Reading a lysine-rich surface: replacements in a small binder against RlmH

What should a small protein offer to a surface crowded with positive charge? The target here is ribosomal RNA large subunit methyltransferase H (RlmH), a bacterial enzyme that methylates ribosomal RNA; the sequence shown may be one domain of it. The site bristles with lysines, yet greasy side chains and a few acids sit among them, and an exposed strand offers its backbone for pairing. A binder must therefore balance charge, grease and strand pairing all at once. Every structure and every verdict on binding below is computed; none is measured in the laboratory.

Target sequence: MIINIISIGKIKEPYIKDAVLEYKKRLGPYVKIKELELKAESFGADIKEKVKKIEGERLLKSLEKYNKENIFLLDENEKEYSSIGFSRLLESKDELVFVVAGSLGWSDDLRQSSFKKISLSKMTFPHELARLLLFEQIYRGVTIIKGKDYHY

Starting binder, the first parent sequence: MDLENLTLEEKFELIDELLDEIENDDSIEEFDVERKIKNGYYYYFANAVKKNEDGDYEIFTAGRDLDNPDDDDIDELIEIIEDLLEILS

In silico complex, binder last:
């Protein structure tokens, strides 16, 4: 199983970086993880829509090599997955691609795209915490698949 | 690489050499390695961060946990580390 995660920008908070690494250590025996952290655009606050468009174009380009059916955008406005439902998604495919929006959110091109969208929660999280939650939910889903005593 | 002619000790030496090659690659921004060996249980983890030509960061994570591994299990671990090196080079 190969899990690709595409996001914009680095994780800056050390405690989030350490927590993500811990879930990667737990996942390592079960999955190959490939991440692409696209460089965040550095512009003034007055040009947010232009930055979103540039970041969206780079996300779209990075997605061209993947099977579209394997691509999922994380979007809190979509139908939530249960932990069991998410584990079934993880088990259903040999390769998955999760896309995490940057701090500015989705460009219009991505918002209007035909890519599948999923929600892990209706709540809104900072992008770094959303990345951590994605890793935690992937680990939880893998423990359900493997019958481990993590999900209760 | 032909692993059939290596002893178990030589296979572990090869693992160490491959991990050192990754760590010493100038394109590698970060390399995290963890190895735990206890009561016939082996755990390996590698996480490598490479800055690509576009200025983006590519991150590769791989590992294995092995319970009383045989030669085939060790050969598989070597192949995983070699695959990581090829992706990074």
């Amino acid at each position: 199983m190969i899990i690709n995660i595409i996001s914009i920008g680095k994780i800056k908070e050390p405690y989030i970086k350490d927590a993500v690494l811990e879930y990667k250590k737990r996942l390592g025996p079960y999955v190959k993880i490939k991440e692409l952290e696209l460089k965040a655009e550095s512009f003034g606050a007055d040009i947010k829509e232009k930055v979103k468009k540039i970041e969206g174009e780079r996300l779209l380009k990075s997605l061209e090599k993947y099977n579209k059916e394997n691509i999922f955008l994380l979007d809190e406005n979509e139908k939530e997955y249960s932990s069991i439902g998410f584990s079934r998604l993880l088990e259903s495919k040999d390769e998955l691609v999760f896309v995490v929006a940057g701090s500015l959110g989705w460009s219009d091109d991505l918002r209007q795209s035909s890519f599948k969208k999923i929600s892990l929660s209706k709540m809104t999280f900072p992008h770094e915490l959303a990345r951590l939650l994605l890793f935690e939910q992937i680990y939880r889903g893998v423990t359900i698949i493997k019958g481990k005593d993590y999900h209760y | 690489m032909d692993l059939e002619n290596l002893t178990l000790e030589e296979k572990f030496e090869l693992i160490d050499e491959l991990l050192d090659e990754i760590e010493n690659d100038d394109s590698i921004e970060e390399f995290d390695v963890e190895r735990k060996i206890k009561n016939g249980y082996y755990y390996y983890f590698a996480n490598a961060v490479k800055k690509n030509e576009d200025g983006d960061y590519e991150i590769f994570t791989a590992g294995r946990d092995l319970d009383n591994p045989d030669d085939d299990d060790i050969d598989e671990l070597i192949e995983i580390i070699e695959d990581l090196l090829e992706i990074l080079s």

The binder lays three strands and a helix against the site. Each trial alters the current parent sequence, and a variant becomes the new parent only if it is predicted to bind better.

1. How is the predicted favourability of binding affected by E58T + R64H, both on the binder's third strand? It is essentially unaffected, and the parent sequence stays. E58 only grazes the target's E35 and L36, and T58 does the same. R64 brushes P29, while H64 touches G28 and P29 just as lightly. Binder E29 also picks up a salt bridge with target K10, without visible profit. Side chains that contribute little can probably be exchanged at little cost.

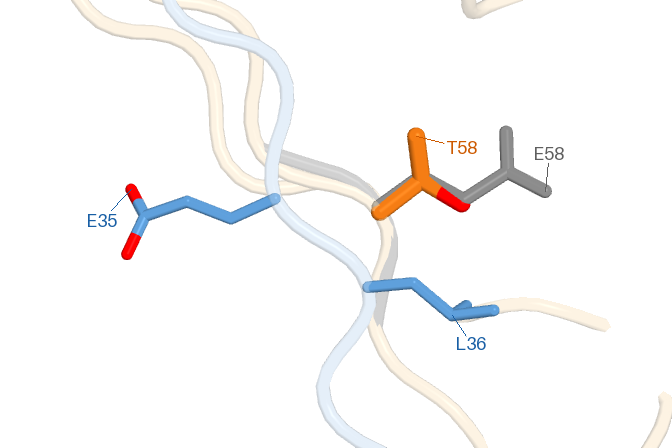
Binder replacement E58T, with the old side chain in gray, the new one in orange and target residues E35 and L36 in blue. Dashes in these pictures mark polar contacts in a single prediction; the text follows the consensus of the predictions, so the two can differ.

2. Does E30T + D56L leave predicted binding intact? No, it impairs it severely, and the parent sequence stays. On the first strand, E30 forms a salt bridge with target K17. On the third, D56 forms one with R58, bonds to the backbone of K39 and rests against L38. The variant has no reliable modelled placement, so its new contacts cannot be read. Threonine and leucine carry no charge, so the likely cost is two lost salt bridges, though the trial cannot divide the blame.

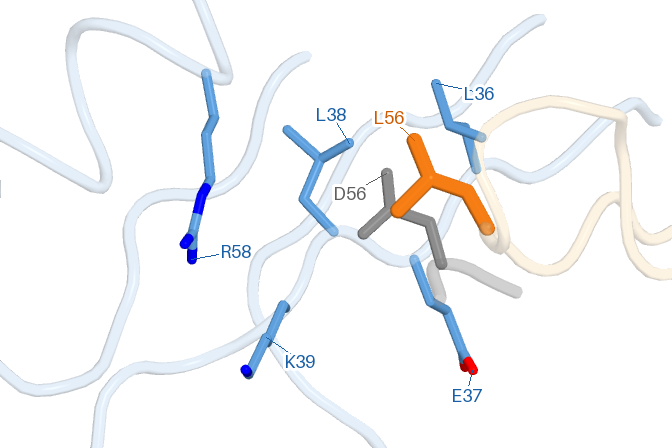
Binder replacement D56L beside target residues L36, E37, L38, K39 and R58.

3. Characterise the effect of A62V + L84M on predicted binding to the target. Neutral: binding is about the same, and the parent sequence is kept. A62, on the third strand, lightly touches target G28; V62 touches G28 and K32, still lightly. Position 84, on the second helix, has no steady contact with the target before or after. Both exchanges keep a greasy side chain, which probably explains the calm.

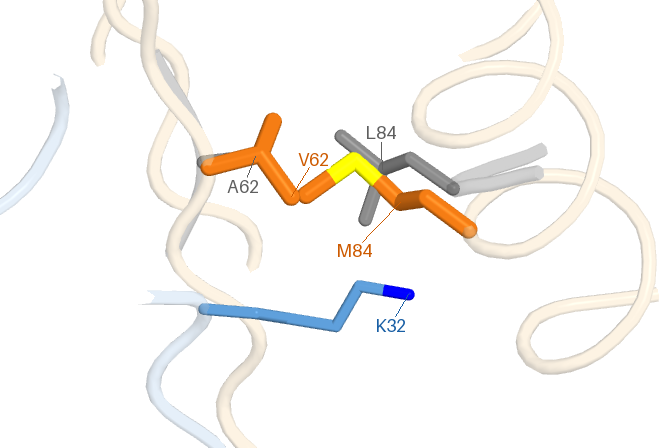
Binder replacements A62V and L84M, with target residue K32.

4. Does K11L + D67E help or hurt? It helps, by prediction, and L11 and E67 pass into the new parent sequence. Yet neither K11, on the first helix, nor D67, on the third strand, steadily touches the target, and their replacements don't either. The visible change lies elsewhere: binder E86, on the second helix, gains a salt bridge with target K34. That pairing of opposite charges may account for the gain, but how the two replacements bring it about is not shown.

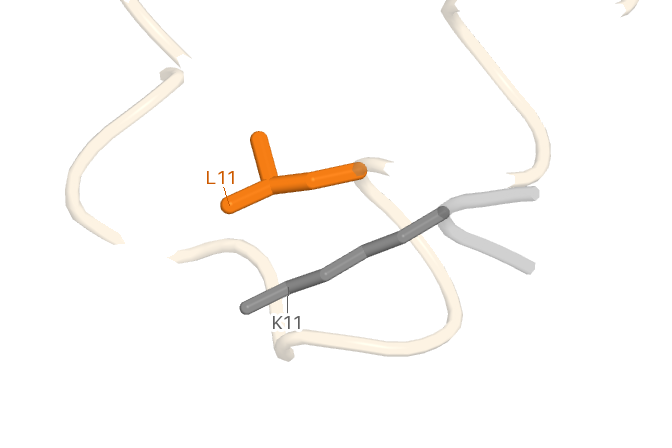
Binder replacement K11L, with no target residue close enough to be drawn.

5. Is predicted binding lower or higher after Y57S + D65E? Neither; it is essentially the same, and the parent sequence stays. On the third strand, Y57 lies against target K10 while its backbone pairs with that of E37. S57 keeps the backbone pairing and hydrogen-bonds to K10 instead. E65 rests on P29 as D65 does. The surviving backbone pairing probably matters more here than the side chain at 57.

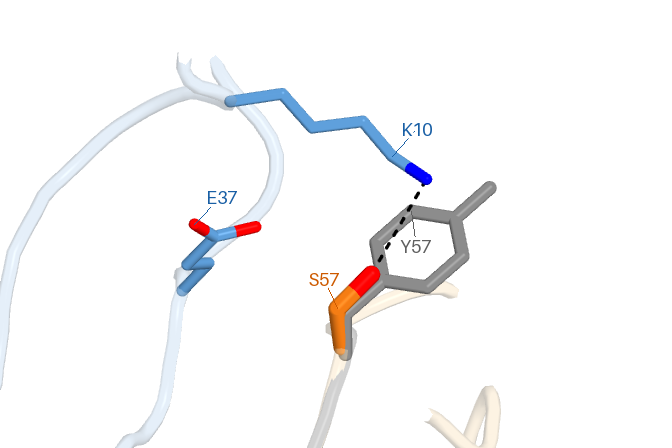
Binder replacement Y57S, with target residues K10 and E37.

6. How does E58P + I59K + D83N affect the predicted favourability of binding? It goes down sharply, and the parent sequence stays. E58 makes only light contact, but its neighbour I59 packs against target E35 and E37 and pairs with E35 through its backbone. D83, on the second helix, holds a salt bridge with K32. The variant cannot be placed with confidence. Asparagine has no charge to offer K32, which may be part of the loss; three replacements arrive together, so no single one can be blamed.

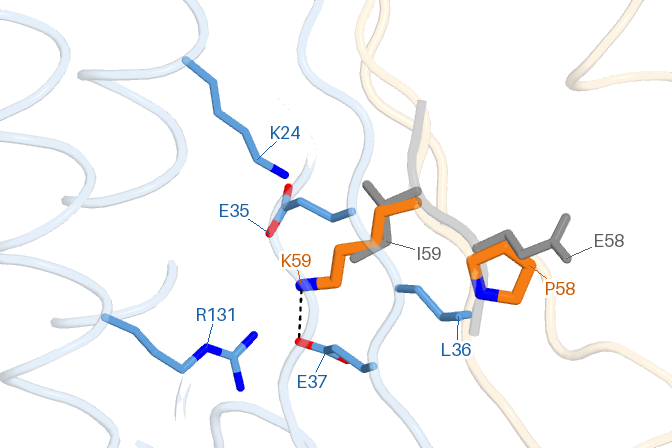
Binder replacements I59K and E58P, with target residues K24, E35, L36, E37 and R131.

7. Does G55K + D56Y leave predicted binding intact? No, it is badly impaired, and the parent sequence is retained. G55 merely brushes target K39, whereas D56 holds its salt bridge with R58, its bond to the backbone of K39 and its contact with L38. No dependable arrangement of the variant emerges. Tyrosine, like the leucine tried earlier at 56, lacks the negative charge that meets R58, a plausible reason for both failures. Whether K55 adds to the harm remains open.

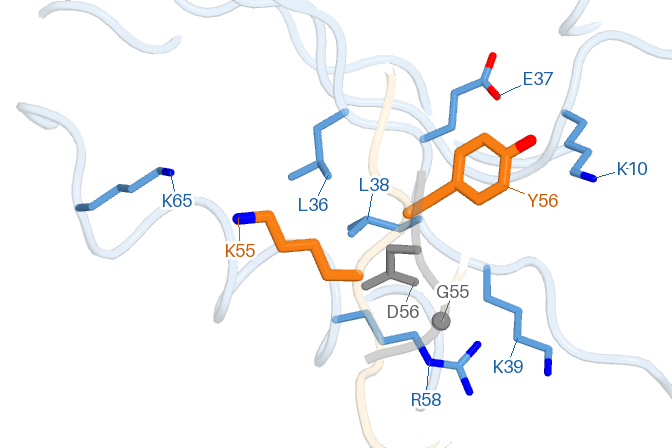
Binder replacements D56Y and G55K, with target residues K10, L36, E37, L38, K39, R58 and K65.

8. Characterise the effect of I59R + G63I + D65V on predicted binding. Strongly unfavourable, so the parent sequence stays. All three positions lie on the third strand: I59 packs on target E35 and E37, G63 grazes G28 and P29, and D65 rests on P29. The model gives no trustworthy pose for the variant. One might expect arginine to enjoy the two glutamates, yet R59 fares as badly as K59. Perhaps this spot favours a greasy side chain over a charged one, though both trials carry other replacements.

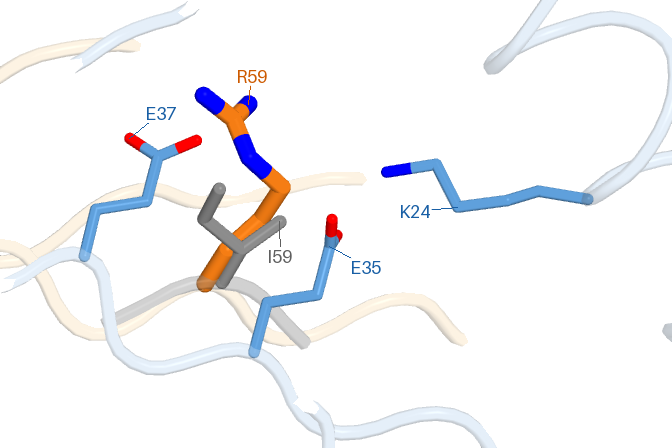
Binder replacement I59R, with target residues K24, E35 and E37.

9. Does F60Y + D70S help or hurt? It is predicted to help, and Y60 and S70 enter the new parent sequence. F60, on the third strand, packs against target K32 and K34, whereas Y60 only grazes I33. Position 70, in a loop, has no steady contact in either form. The listed contacts become thinner while predicted binding improves, so they do not explain this gain.

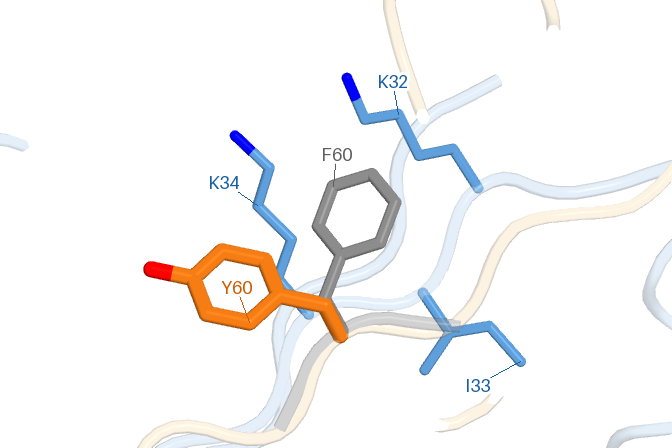
Binder replacement F60Y, with target residues K32, I33 and K34.

10. Is predicted binding higher or lower after E34N + Y60W? Much lower, and the parent sequence stays. On the first strand, E34 forms a salt bridge with target K25; N34 barely reaches it. W60 does pack against K34, more than Y60 manages, but binder Y43 loses its contact with P29. The missing charge at 34 is a likely cost, though the tryptophan's share cannot be separated.

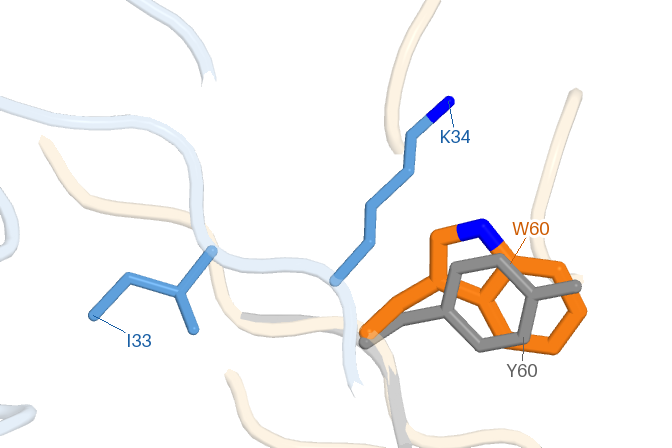
Binder replacement Y60W, with target residues I33 and K34.

11. How is the predicted favourability of binding affected by D32K + N39D + A46G? It falls steeply, and the parent sequence stays. D32, on the first strand, packs on target L21. N39, in a loop, and A46, on the second strand, have no steady contact. The variant's pose is too uncertain to read. K32 brings positive charge to a lysine-rich surface, so repulsion is a reasonable suspicion, but not an isolated cause.

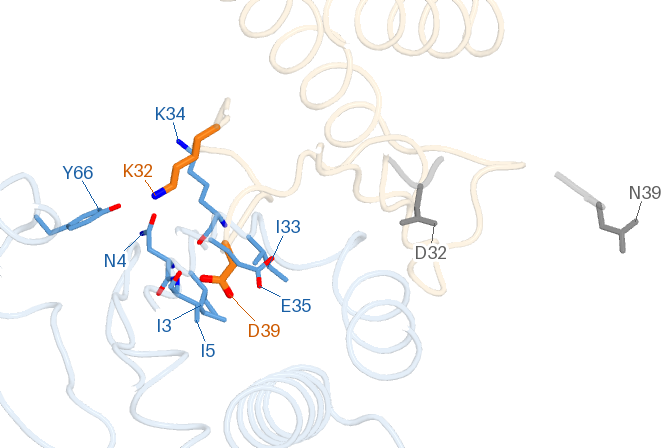
Binder replacements D32K and N39D, with the variant laid onto the earlier design's pose and target residues I3, N4, I5, I33, K34, E35 and Y66.

12. Does N52S + E58Y leave predicted binding intact? No, it impairs it, plainly though not drastically, and the parent sequence stays. N52, on the second strand, lightly touches target L36, and S52 loses that touch. Y58 packs on L36 where E58 only grazed it. Elsewhere, binder Y43 loses P29 and E86 loses its salt bridge with K32. That lost charge pairing may outweigh the new contact at 58.

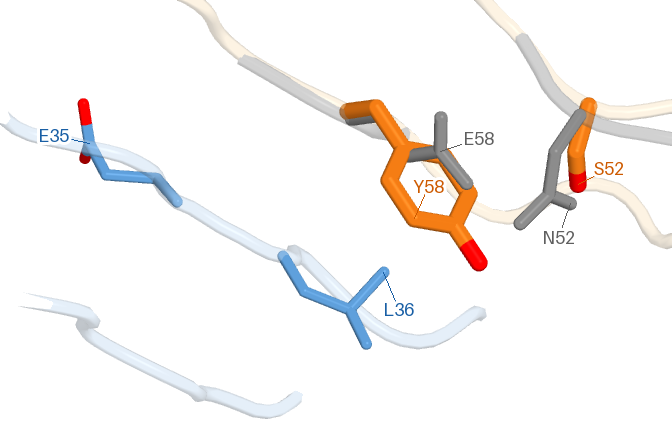
Binder replacements E58Y and N52S, with target residues E35 and L36.

13. Characterise the effect of G55L + E58L on predicted binding. Markedly unfavourable, and the parent sequence stays. Both positions touch the target only lightly, G55 at K39 and E58 at E35 and L36. The variant yields no pose worth interpreting. Glycine has no side chain, so leucine, like the lysine tried before it, adds bulk at 55; that may be the trouble, but neither trial tests position 55 alone.

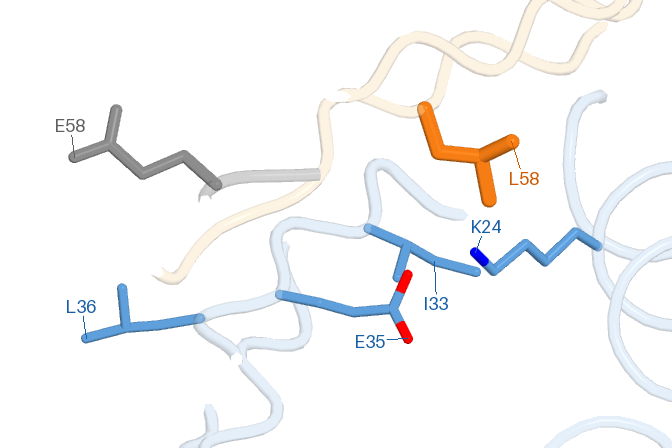
Binder replacement E58L, with the variant laid onto the earlier design's pose and target residues K24, I33, E35 and L36.

14. Does F45L + D54N help or hurt? It hurts, and the predicted loss is large; the parent sequence stays. F45, on the second strand, packs across target L21, K24 and K25. L45 keeps L21 and K25 but gives up K24. N54, in a loop, gains a faint touch on R58. Around them, D32 loses L21, Y43 loses its bond to the backbone of K25, and D65 loses P29. Leucine is smaller than phenylalanine and has no ring, so it probably fills this spot less well.

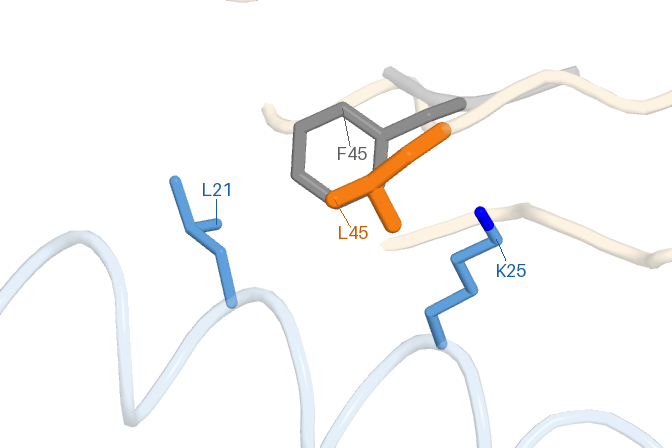
Binder replacement F45L, with the old binder laid onto the new pose and target residues L21 and K25.

15. Is predicted binding higher or lower after D32S + K36Y + I80F? Higher, and S32, Y36 and F80 join the parent sequence. S32 still packs on target L21, as D32 does. Position 36, on the first strand, and position 80, on the second helix, lack steady contact before and after. Binder G63 gains a backbone pairing with G28, which may contribute, but the contacts do not show which replacement matters.

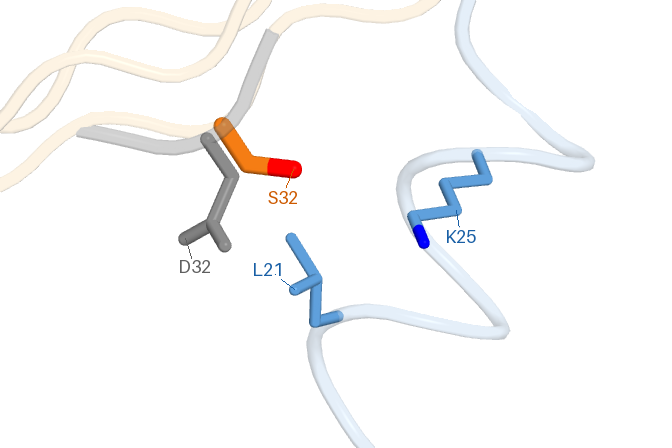
Binder replacement D32S, with target residues L21 and K25.

16. How does F45Y + T61W change the predicted favourability of binding? It goes down heavily, and the parent sequence stays. Y45 keeps only K25 of the three target residues F45 covers. T61, on the third strand, packs on K24 and I33 and pairs with I33 through its backbone. W61 reaches L21, K24 and K25 but loses that pairing. S32 also loses L21, and Y43 its bond to the backbone of K25. A new salt bridge from E30 to K10 does not compensate. Tryptophan's bulk at 61 may displace its neighbours, but Y45 could equally share the fault.

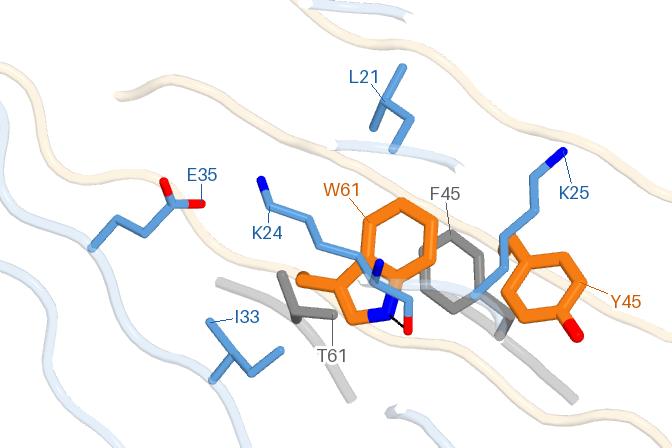
Binder replacements T61W and F45Y, with target residues L21, K24, K25, I33 and E35.

The best design overall is therefore the parent sequence formed in trial 15, predicted to bind far better than the starting binder. It carries K11L, D32S, K36Y, F60Y, D67E, D70S and I80F.

Final binder sequence: MDLENLTLEELFELIDELLDEIENDDSIEEFSVERYIKNGYYYYFANAVKKNEDGDYEIYTAGRDLENPSDDDIDELIEFIEDLLEILS

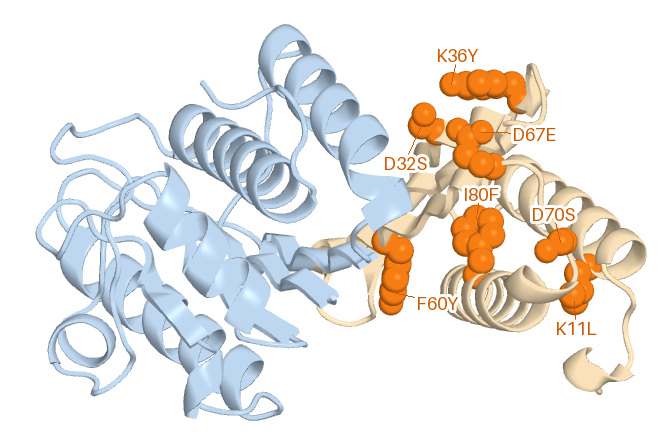
The whole final complex, with the target in pale blue, the binder in pale orange and the side chains that differ from the start as orange spheres.

What, then, does this target want from a binder? The predictions favor acids facing its positive charges: E30 toward K17, E34 toward K25, D56 toward R58, D83 toward K32, and E86 toward K32 and K34. Every trial that neutralises one of the first four fares far worse, though always with other replacements present. Between these charges, position 45 appears to want phenylalanine: leucine and tyrosine both accompany large losses. Position 59 appears to want a greasy side chain, since lysine and arginine both fail in company. Y43 and N47 add polar bonds at K25 and K24, and the third strand's backbone pairing, from 57 to 63, deserves protection.

Some places are more forgiving. Serine at 57, glutamate at 65 and threonine at 58 cost little. Serine at 32 sits within an improved design, while lysine there accompanies a steep loss. What the predictions advise against is uncharged side chains where acids meet lysine or arginine, added bulk at G55, and tryptophan at 60 or 61, with the caution that none of these was tested alone.